The starting design is an antibody Fv, a paired heavy and light variable domain, set against a mostly helical patch of a DUF2241 domain-containing protein.

Target: MGGERDLSRLLKALDPKLYPDRYSFSAAAAPTLRDNQFALIREEEGLTLIGPDPSGEWARISLGVHSSLEAVGLTAALSLRLTEYGISANIVAGLLHDHLFVPWDRRQDALDCLRSA

Starting design: VH: EVQLQESGPSLVKPSQTLSLTCSVTGDTDTDSPWSWIRKFPGNKLEYMGYIKNERDKNYHPSLKSRISITRDTSKNQHYLQLSSVTTEDTATYYCANNYGRYWGEGTLVTVSA VL: DIVLTQSPATLSVTPGDSVSLSCRASQSVGVVLHWYQQKSHESPRLLIKYASISMSGIPSRFSGSGSGTDFTLSINSVETEDFGMYFCQQDAGSISTFGGGTKLEIK

This is the structural model for those sequences.
């Protein structure tokens, strides 16, 4: 594979994007994902919806870099770094990109932390 | 542009309650901590405390018996009350938001008989 | 409380000099250590957060380093606009605290 494997260089190529909307994790009533919603996750207890919510407590940061199996170490490094800064993160790996959900009030610090790598 | 401005009396008598208001304008994060910091004569800074919401607030241990920080999100304001003041409370008082990114201009409060 | 000790208390320099300001914590604060500049009659200005992350708009001559208990703010080639007070702040403990400050003044 001809991709970058150096953690330092990968961290510089993250291209994080902070979305302007608040997000929530909530119970879904219907099994249909609408256009503006992020994800439906089936759990044994029911469906979890992740999507924009004016009362939501989460901010979404999506990474522009294309994630791969070899980027698994990248996800762990990001999680550990945000933890060192005292920032909670929920990471959702998509087929193409990784997505981070951080507390709304920590979103600017999280973005700056990700960009400083 | 985010702007913070402190308002309140510039002179308070000993044993009274110091009350200050921080008014916030611009695009603000109502979920971030709203803090009060004071600067004593001699350039010493003291973090007095913060409020994020009714269940998430904290005060400097030396002040917790005399301090109250509250907020009114509908007015985009937050408030400092410090009871039983002495001349040792003479300082410039600042409000701050968003983990130190935005500071008010500061207001000098003199405690004097 | 976590005590932050800044040294020296006063640093007298000629514009163009490069300087280092020290901040030591009484116990580990990890990387949760921030640097502020305060000029006369102004509010504090956040320069560096989390030991080494420069705020937007801060001149590149300012940099921060350190972790745990020992931290440094470096100013390469001091300019006349840089004179004033510098404070470190920790936000790792149960309550945030500031250091006593270093006054950067013209020699």
């Amino acid at each position: 594979m001809g991709g970058e494997r150096d953690l330092s260089r990968l961290l510089k190529a993250l291209d994080p994007k902070l979305y302007p909307d608040r997000y929530s994790f909530s119970a879904a009533a219907a099994p249909t994902l609408r256009d503006n919603q992020f994800a439906l996750i089936r759990e044994e207890e029911g469906l979890t919806l992740i999507g924009p919510d004016p009362s939501g407590e989460w901010a979404r940061i999506s990474l522009g870099v294309h994630s791969s199996l070899e980027a698994v170490g990248l996800t762990a490094a990001l999680s550990l770094r945000l933890t060192e800064y005292g920032i909670s993160a929920n990471i959702v790996a998509g087929l193409l990109h990784d997505h981070l959900f951080v507390p709304w009030d920590r979103r600017q610090d999280a973005l700056d932390c990700l960009r400083s790598a | 542009e985010v702007q913070l401005q402190e308002s309140g009396p510039s002179l308070v008598k000993p044993s009274q309650t110091l009350s200050l208001t921080c008014s916030v304008t611009g695009d603000t994060d109502t979920d971030s901590p709203w803090s009060w910091i004071r600067k004593f004569p001699g350039n010493k800074l003291e973090y007095m405390g913060y409020i994020k919401n009714e269940r998430d607030k904290n005060y400097h241990p030396s002040l917790k018996s005399r301090i109250s920080i509250t907020r009114d999100t509908s007015k985009n304001q937050h408030y400092l009350q410090l009871s039983s003041v002495t001349t040792e409370d003479t300082a410039t008082y600042y409000c701050a938001n968003n983990y130190g990114r935005y500071w008010g201009e500061g207001t000098l409060v003199t405690v004097s008989a | 409380d976590i005590v932050l000790t800044q040294s020296p208390a006063t640093l007298s320099v000629t514009p163009g000099d490069s300087v280092s300001l020290s901040c030591r914590a009484s116990q580990s604060v990890g990387v949760v250590l921030h640097w502020y500049q305060q000029k006369s009659h102004e509010s504090p200005r956040l320069l560096i957060k989390y030991a080494s992350i420069s705020m937007s708009g801060i001149p590149s001559r300012f940099s921060g380093s350190g972790s745990g208990t020992d931290f440094t703010l470096s100013i390469n080639s001091v300019e006349t606009e840089d004179f004033g007070m510098y404070f470190c702040q920790q936000d790792a403990g149960s309550i945030s605290t500031f250091g006593g400050g270093t006054k950067l003044e013209i020699k």

Residues are numbered sequentially along each chain, not by an antibody scheme. Structures and changes in binding are all computed, and none is measured.

On the heavy chain, D29 and D31 form salt bridges with target R107 and R22, and both touch target W104. Heavy K52 and Y99 meet target D105, while heavy R101 and light K49 pair with target D109 and D112. Light V31, Y50 and I53 gather around target Y85. Each mutant is compared with its parent, the best design up to that point.

## Mutant 1: heavy D29Y and D31I

Per the model, heavy D29Y with D31I probably impairs recognition of the target severely. The two CDR-H1 aspartates pair with target R107 and R22, which uncharged tyrosine and isoleucine cannot do. The mutant has no reliable pose, so lost charge pairing is an inference, and neither replacement can be blamed alone. The parent stays.

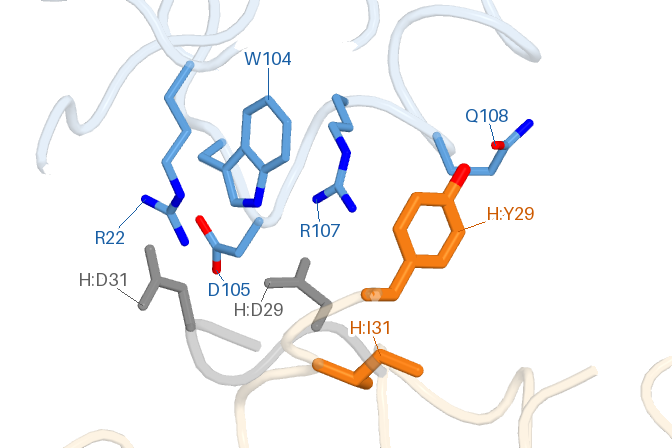
Heavy D29Y and D31I are laid onto the parent's pose near target R22, W104 and R107, with old side chains gray, new ones orange and target residues blue. Only one of the repeated predictions is pictured each time, with dashes for its possible hydrogen bonds; the text goes by what most predictions agree on, which may be fewer bonds.

## Mutant 2: heavy Y99G

Against the target, the heavy Y99G form is predicted to perform far worse than the parent. In CDR-H3, Y99 hydrogen-bonds to target D105 and rests against target R106. Glycine has no side chain for either job and may also loosen the loop. No trustworthy pose emerges, and the tyrosine is kept.

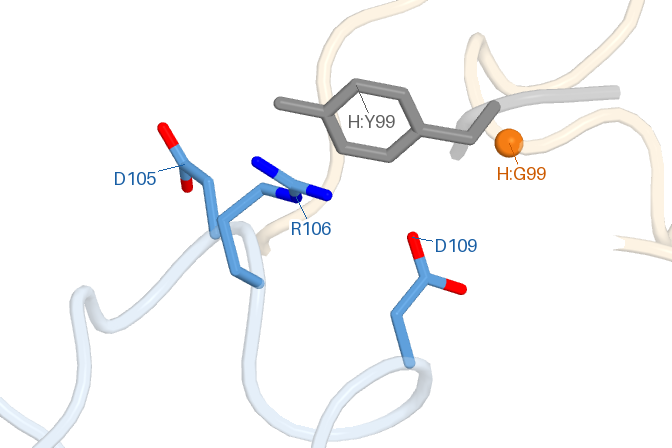
Heavy Y99G is shown with target D105, R106 and D109.

## Mutant 3: heavy Y99T and light Y50G

Should the binder carry heavy Y99T and light Y50G, its affinity is expected to fall sharply. Light Y50, in CDR-L2, lies against target Y85 and D109 and hydrogen-bonds to target R106 and D109. Glycine removes that ring, while threonine is probably too short to reach where heavy Y99 does. The mutant cannot be placed with confidence, and both replacements are dropped.

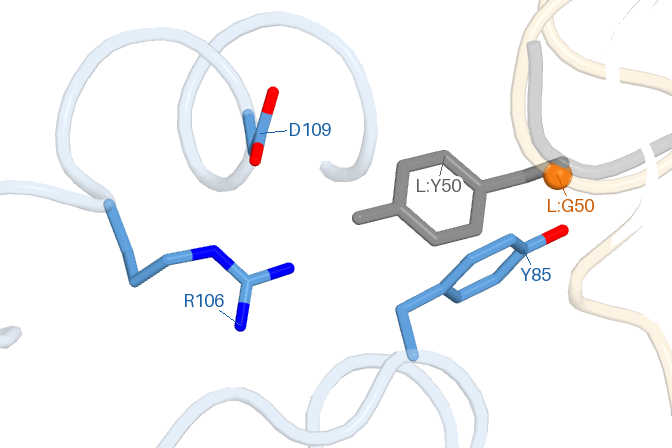
Light Y50G is shown with target Y85, R106 and D109.

## Mutant 4: heavy T28S, D31S and Y99R

The variant with heavy T28S, D31S and Y99R is predicted to bind about as strongly as the parent. Heavy R99 trades the hydrogen bond to target D105 for a salt bridge and still leans on target R106, despite their like charges. Heavy S31 gives up target R22 and W104, and heavy position 28 has no lasting contact either way.

Heavy D29 also loses target R107, and light I53 loses target S116. Gains and losses may cancel, and the parent stays.

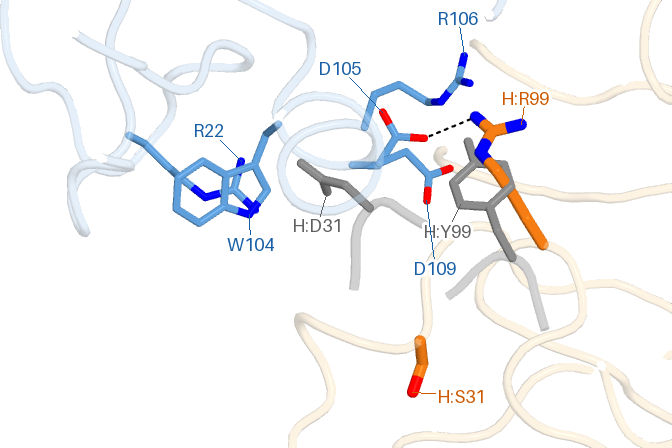
Heavy Y99R and D31S are shown with target R22, W104, D105 and R106.

## Mutant 5: heavy Y99F and R101L, light V31I

In this model, heavy Y99F and R101L with light V31I appear to leave the binder far worse at binding. Phenylalanine lacks the hydroxyl for a hydrogen bond to target D105. Leucine cannot reproduce the salt bridges from heavy R101 to target D109 and D112, and isoleucine adds bulk beside target E84 and Y85. With no dependable pose, the causes cannot be separated, and none of the replacements is kept.

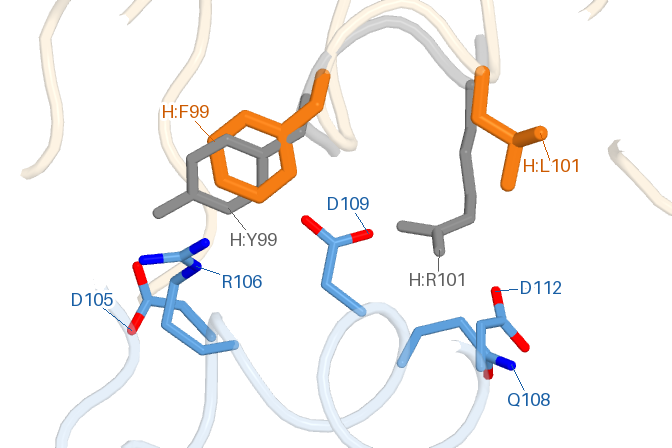
Heavy Y99F and R101L are laid onto the parent's pose near target D105, R106, D109 and D112.

## Mutant 6: heavy Y99K

With heavy Y99K, predicted binding goes down. Lysine could in principle pair with target D105, but the mutant yields no reliable pose. Positive charge alone seems insufficient here, perhaps because lysine lacks a flat group to lay against target R106, which both tyrosine and arginine offer. The parent stays.

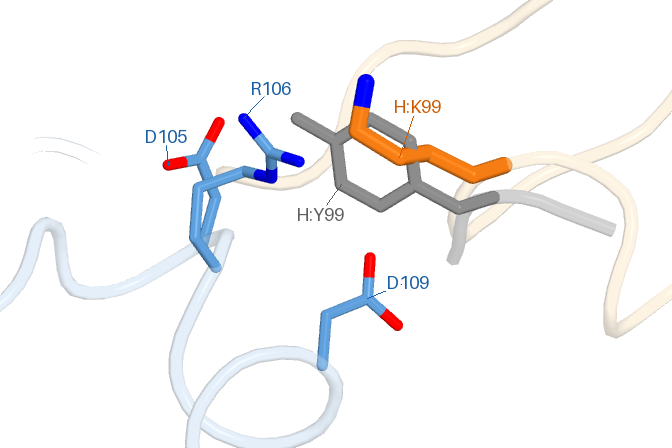
Heavy Y99K is shown with target D105, R106 and D109.

## Mutant 7: light V31P

Per the model, light V31P probably enhances recognition of the target. Proline sits against target E84 and Y85 just as valine does, so the contacts do not explain the gain. Its ring restricts the backbone and may steady CDR-L1 in a shape that fits. This mutant becomes the parent.

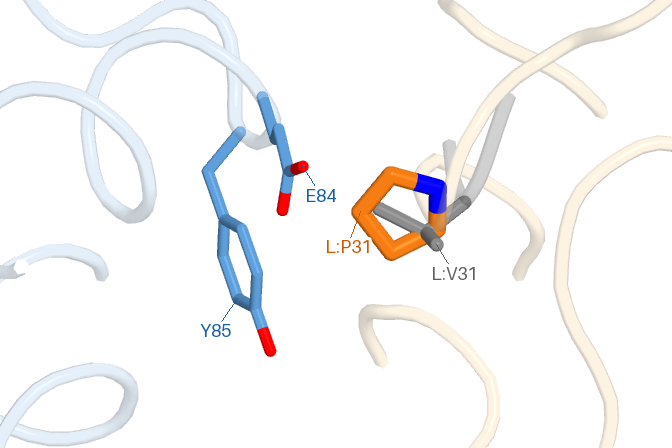
Light V31P is shown with target E84 and Y85.

## Mutant 8: light Y50H and I53N

Against the target, the form with light Y50H and I53N is predicted to perform far worse than the parent. Histidine is shorter than the tyrosine that reaches target R106 and D109. Asparagine puts a polar amide where isoleucine covers target Y85, D112 and S116. Poorer CDR-L2 packing is a plausible cause, though no firm pose confirms it, and both replacements are dropped.

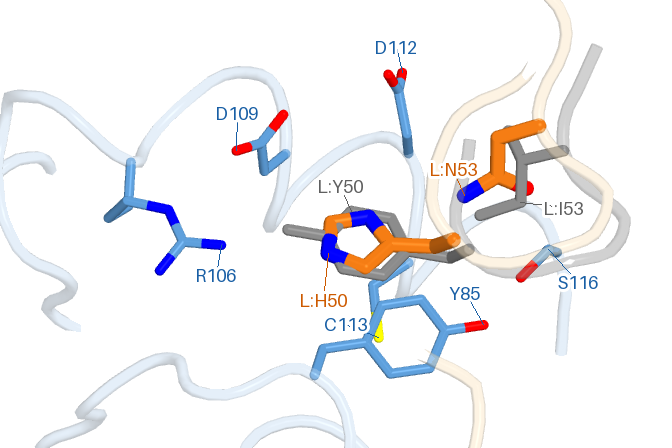
Light Y50H and I53N are shown with target Y85, R106, D109, D112 and S116.

## Mutant 9: heavy K52N

Should the binder carry heavy K52N, its affinity is expected to drop steeply. In CDR-H2, K52 forms a salt bridge with target D105, and asparagine is both shorter and neutral. The mutant has no convincing pose, but as a lone replacement it suggests that the lysine's charge and reach matter. K52 is kept.

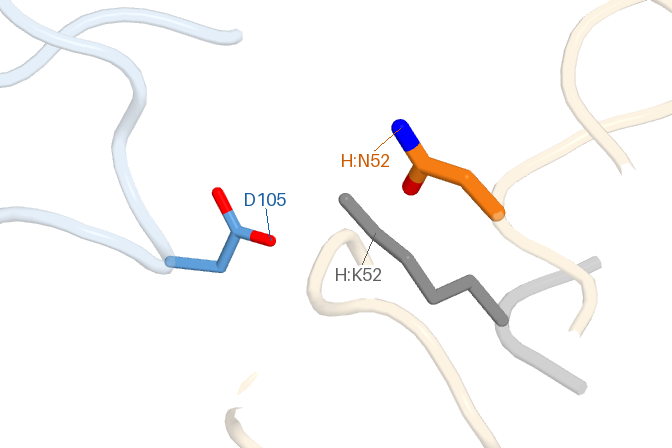
Heavy K52N is shown with target D105.

## Mutant 10: heavy Y99R and light G93S

The variant with heavy Y99R and light G93S is predicted to bind more strongly than the parent. Arginine again turns the hydrogen bond to target D105 into a salt bridge while lying against the like-charged target R106. Light position 93, in CDR-L3, has no stable contact before or after.

Elsewhere, heavy R101 loses its bridge to target D109, and light I53 leaves target Y85. The new salt bridge is the likelier source of the gain, although the arginine is not tested alone. Both replacements enter the parent.

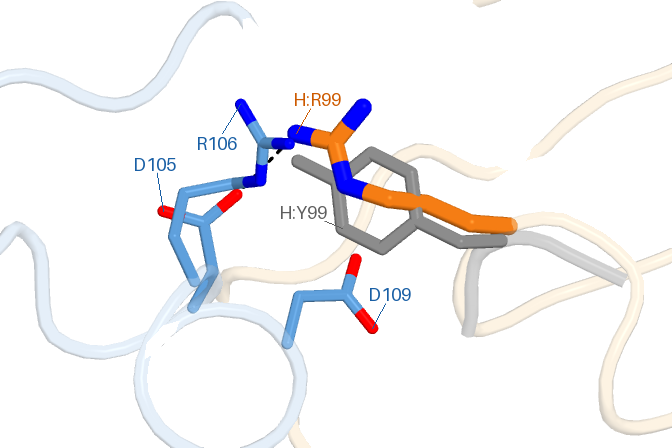
Heavy Y99R is shown with target D105, R106 and D109.

## Mutant 11: heavy W34S and light P31R

In this model, heavy W34S with light P31R appears to leave the binder no better or worse at binding. Light R31 keeps the packing against target E84 and Y85, adding a backbone-to-backbone hydrogen bond with the former and a hydrogen bond to the latter. Light I53 regains target Y85 but loses target S116.

Heavy position 34 makes no regular target contact in either form. Losing the tryptophan or the proline's rigidity might offset the new bonds. The parent stays.

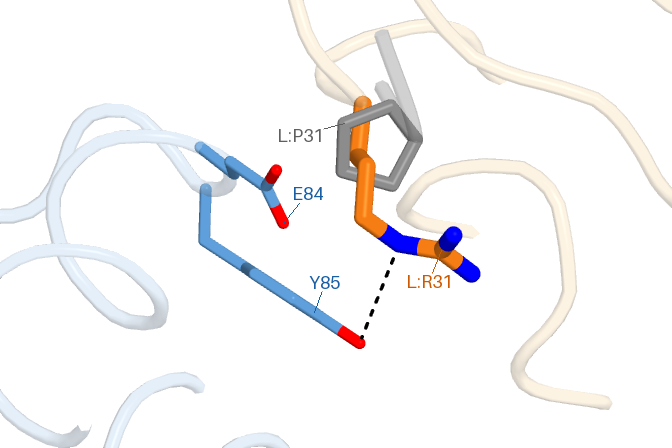
Light P31R is shown with target E84 and Y85.

## Mutant 12: heavy D29M, D31R and S32R

With heavy D29M, D31R and S32R, predicted binding goes far down. The aspartates that pair with target R107 and R22 disappear, and a large arginine replaces a serine that only grazes target D105. A positive CDR-H1 may be repelled by those target arginines, though there is no reliable pose to inspect. The replacements are discarded.

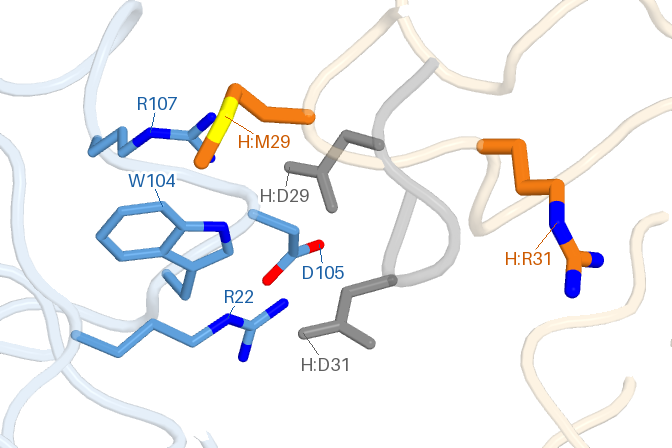
Heavy D31R and D29M are laid onto the parent's pose near target R22, W104, D105 and R107.

## Mutant 13: heavy D31N and S32G, light I53F

Per the model, heavy D31N and S32G with light I53F probably impair recognition badly. Asparagine removes the charge facing target R22, glycine may make CDR-H1 floppier, and phenylalanine may crowd target D112 and S116. The pose is too uncertain to tell these effects apart, and the parent stays.

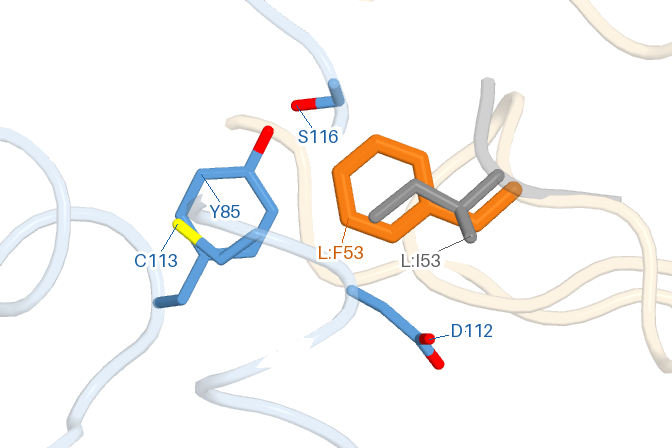
Light I53F is shown with target Y85, D112 and S116.

## Mutant 14: light D91A, A92K and S93G

Against the target, the form with light D91A, A92K and S93G is predicted to perform better than the parent. None of these CDR-L3 positions holds a steady contact in the parent, and afterwards only K92 brushes target E84. Removing an acid and adding a base may suit that nearby glutamate, but so faint a contact explains little. All three replacements are carried forward, restoring the original glycine at light 93.

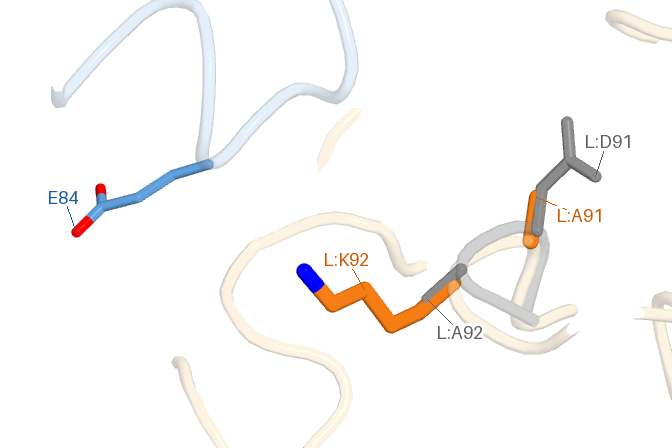
Light A92K and D91A are shown with target E84.

## Mutant 15: heavy R99E

Should the binder carry heavy R99E, its affinity is expected to fall a long way. Glutamate loses the salt bridge with target D105 and the packing against target R106, and brings its negative charge close to target D109. Heavy D29 gains contacts with target R22 and W104, and heavy P33 with target D105, but these apparently cannot compensate. The arginine stays.

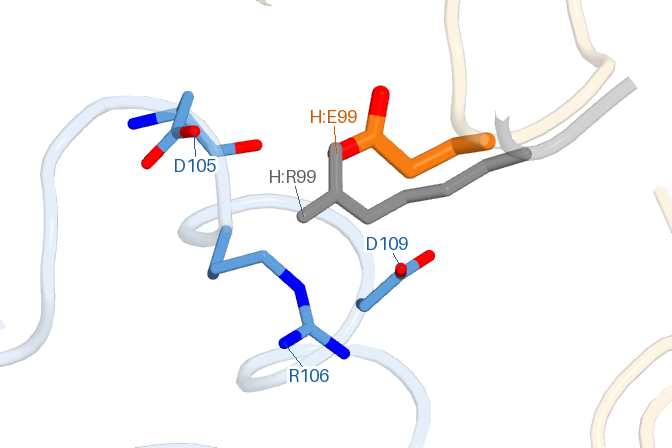
Heavy R99E is shown with target D105, R106 and D109.

## What the target wants

The best design is mutant 14, which differs from the start by heavy Y99R and light V31P, D91A and A92K. It is predicted to bind far better than the starting design, with moderate confidence in its modelled interface.

Final design: VH: EVQLQESGPSLVKPSQTLSLTCSVTGDTDTDSPWSWIRKFPGNKLEYMGYIKNERDKNYHPSLKSRISITRDTSKNQHYLQLSSVTTEDTATYYCANNRGRYWGEGTLVTVSA VL: DIVLTQSPATLSVTPGDSVSLSCRASQSVGPVLHWYQQKSHESPRLLIKYASISMSGIPSRFSGSGSGTDFTLSINSVETEDFGMYFCQQAKGSISTFGGGTKLEIK

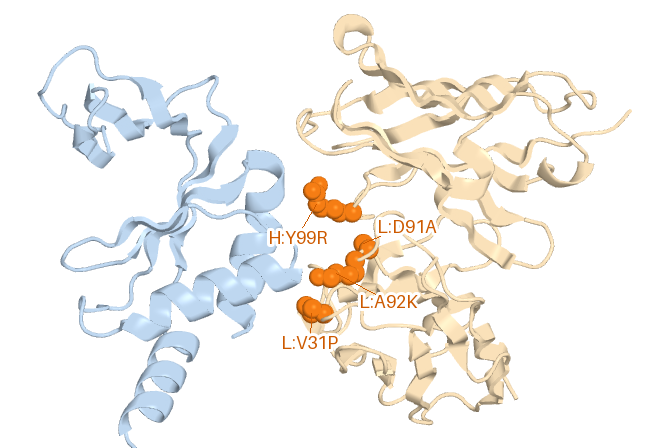
The whole final complex is shown with the target pale blue, the binder pale orange and side chains that differ from the start as orange spheres.

The predictions favor long, positive side chains facing the target's acidic residues: heavy K52 and R99 at target D105, heavy R101 at target D109, and light K49 at target D109 and D112. Heavy 99 seems to need a flat, hydrogen-bonding group that can also lie against target R106, so arginine or tyrosine is preferred to lysine. Opposite target R107 and R22, the predictions favor keeping heavy D29 and D31, although one mutant tolerates serine at heavy 31 alongside heavy R99.

On the light chain, they favor proline at 31 against target E84 and Y85, tyrosine at 50 for packing and hydrogen bonds, and isoleucine at 53 against target D112 and S116. The support for light Y50 and I53 comes only from combined replacements, as does that for a more positive CDR-L3.

They disfavor glycine or glutamate at heavy 99, asparagine at heavy 52, and combinations that strip CDR-H1 of both these acids or shrink light Y50.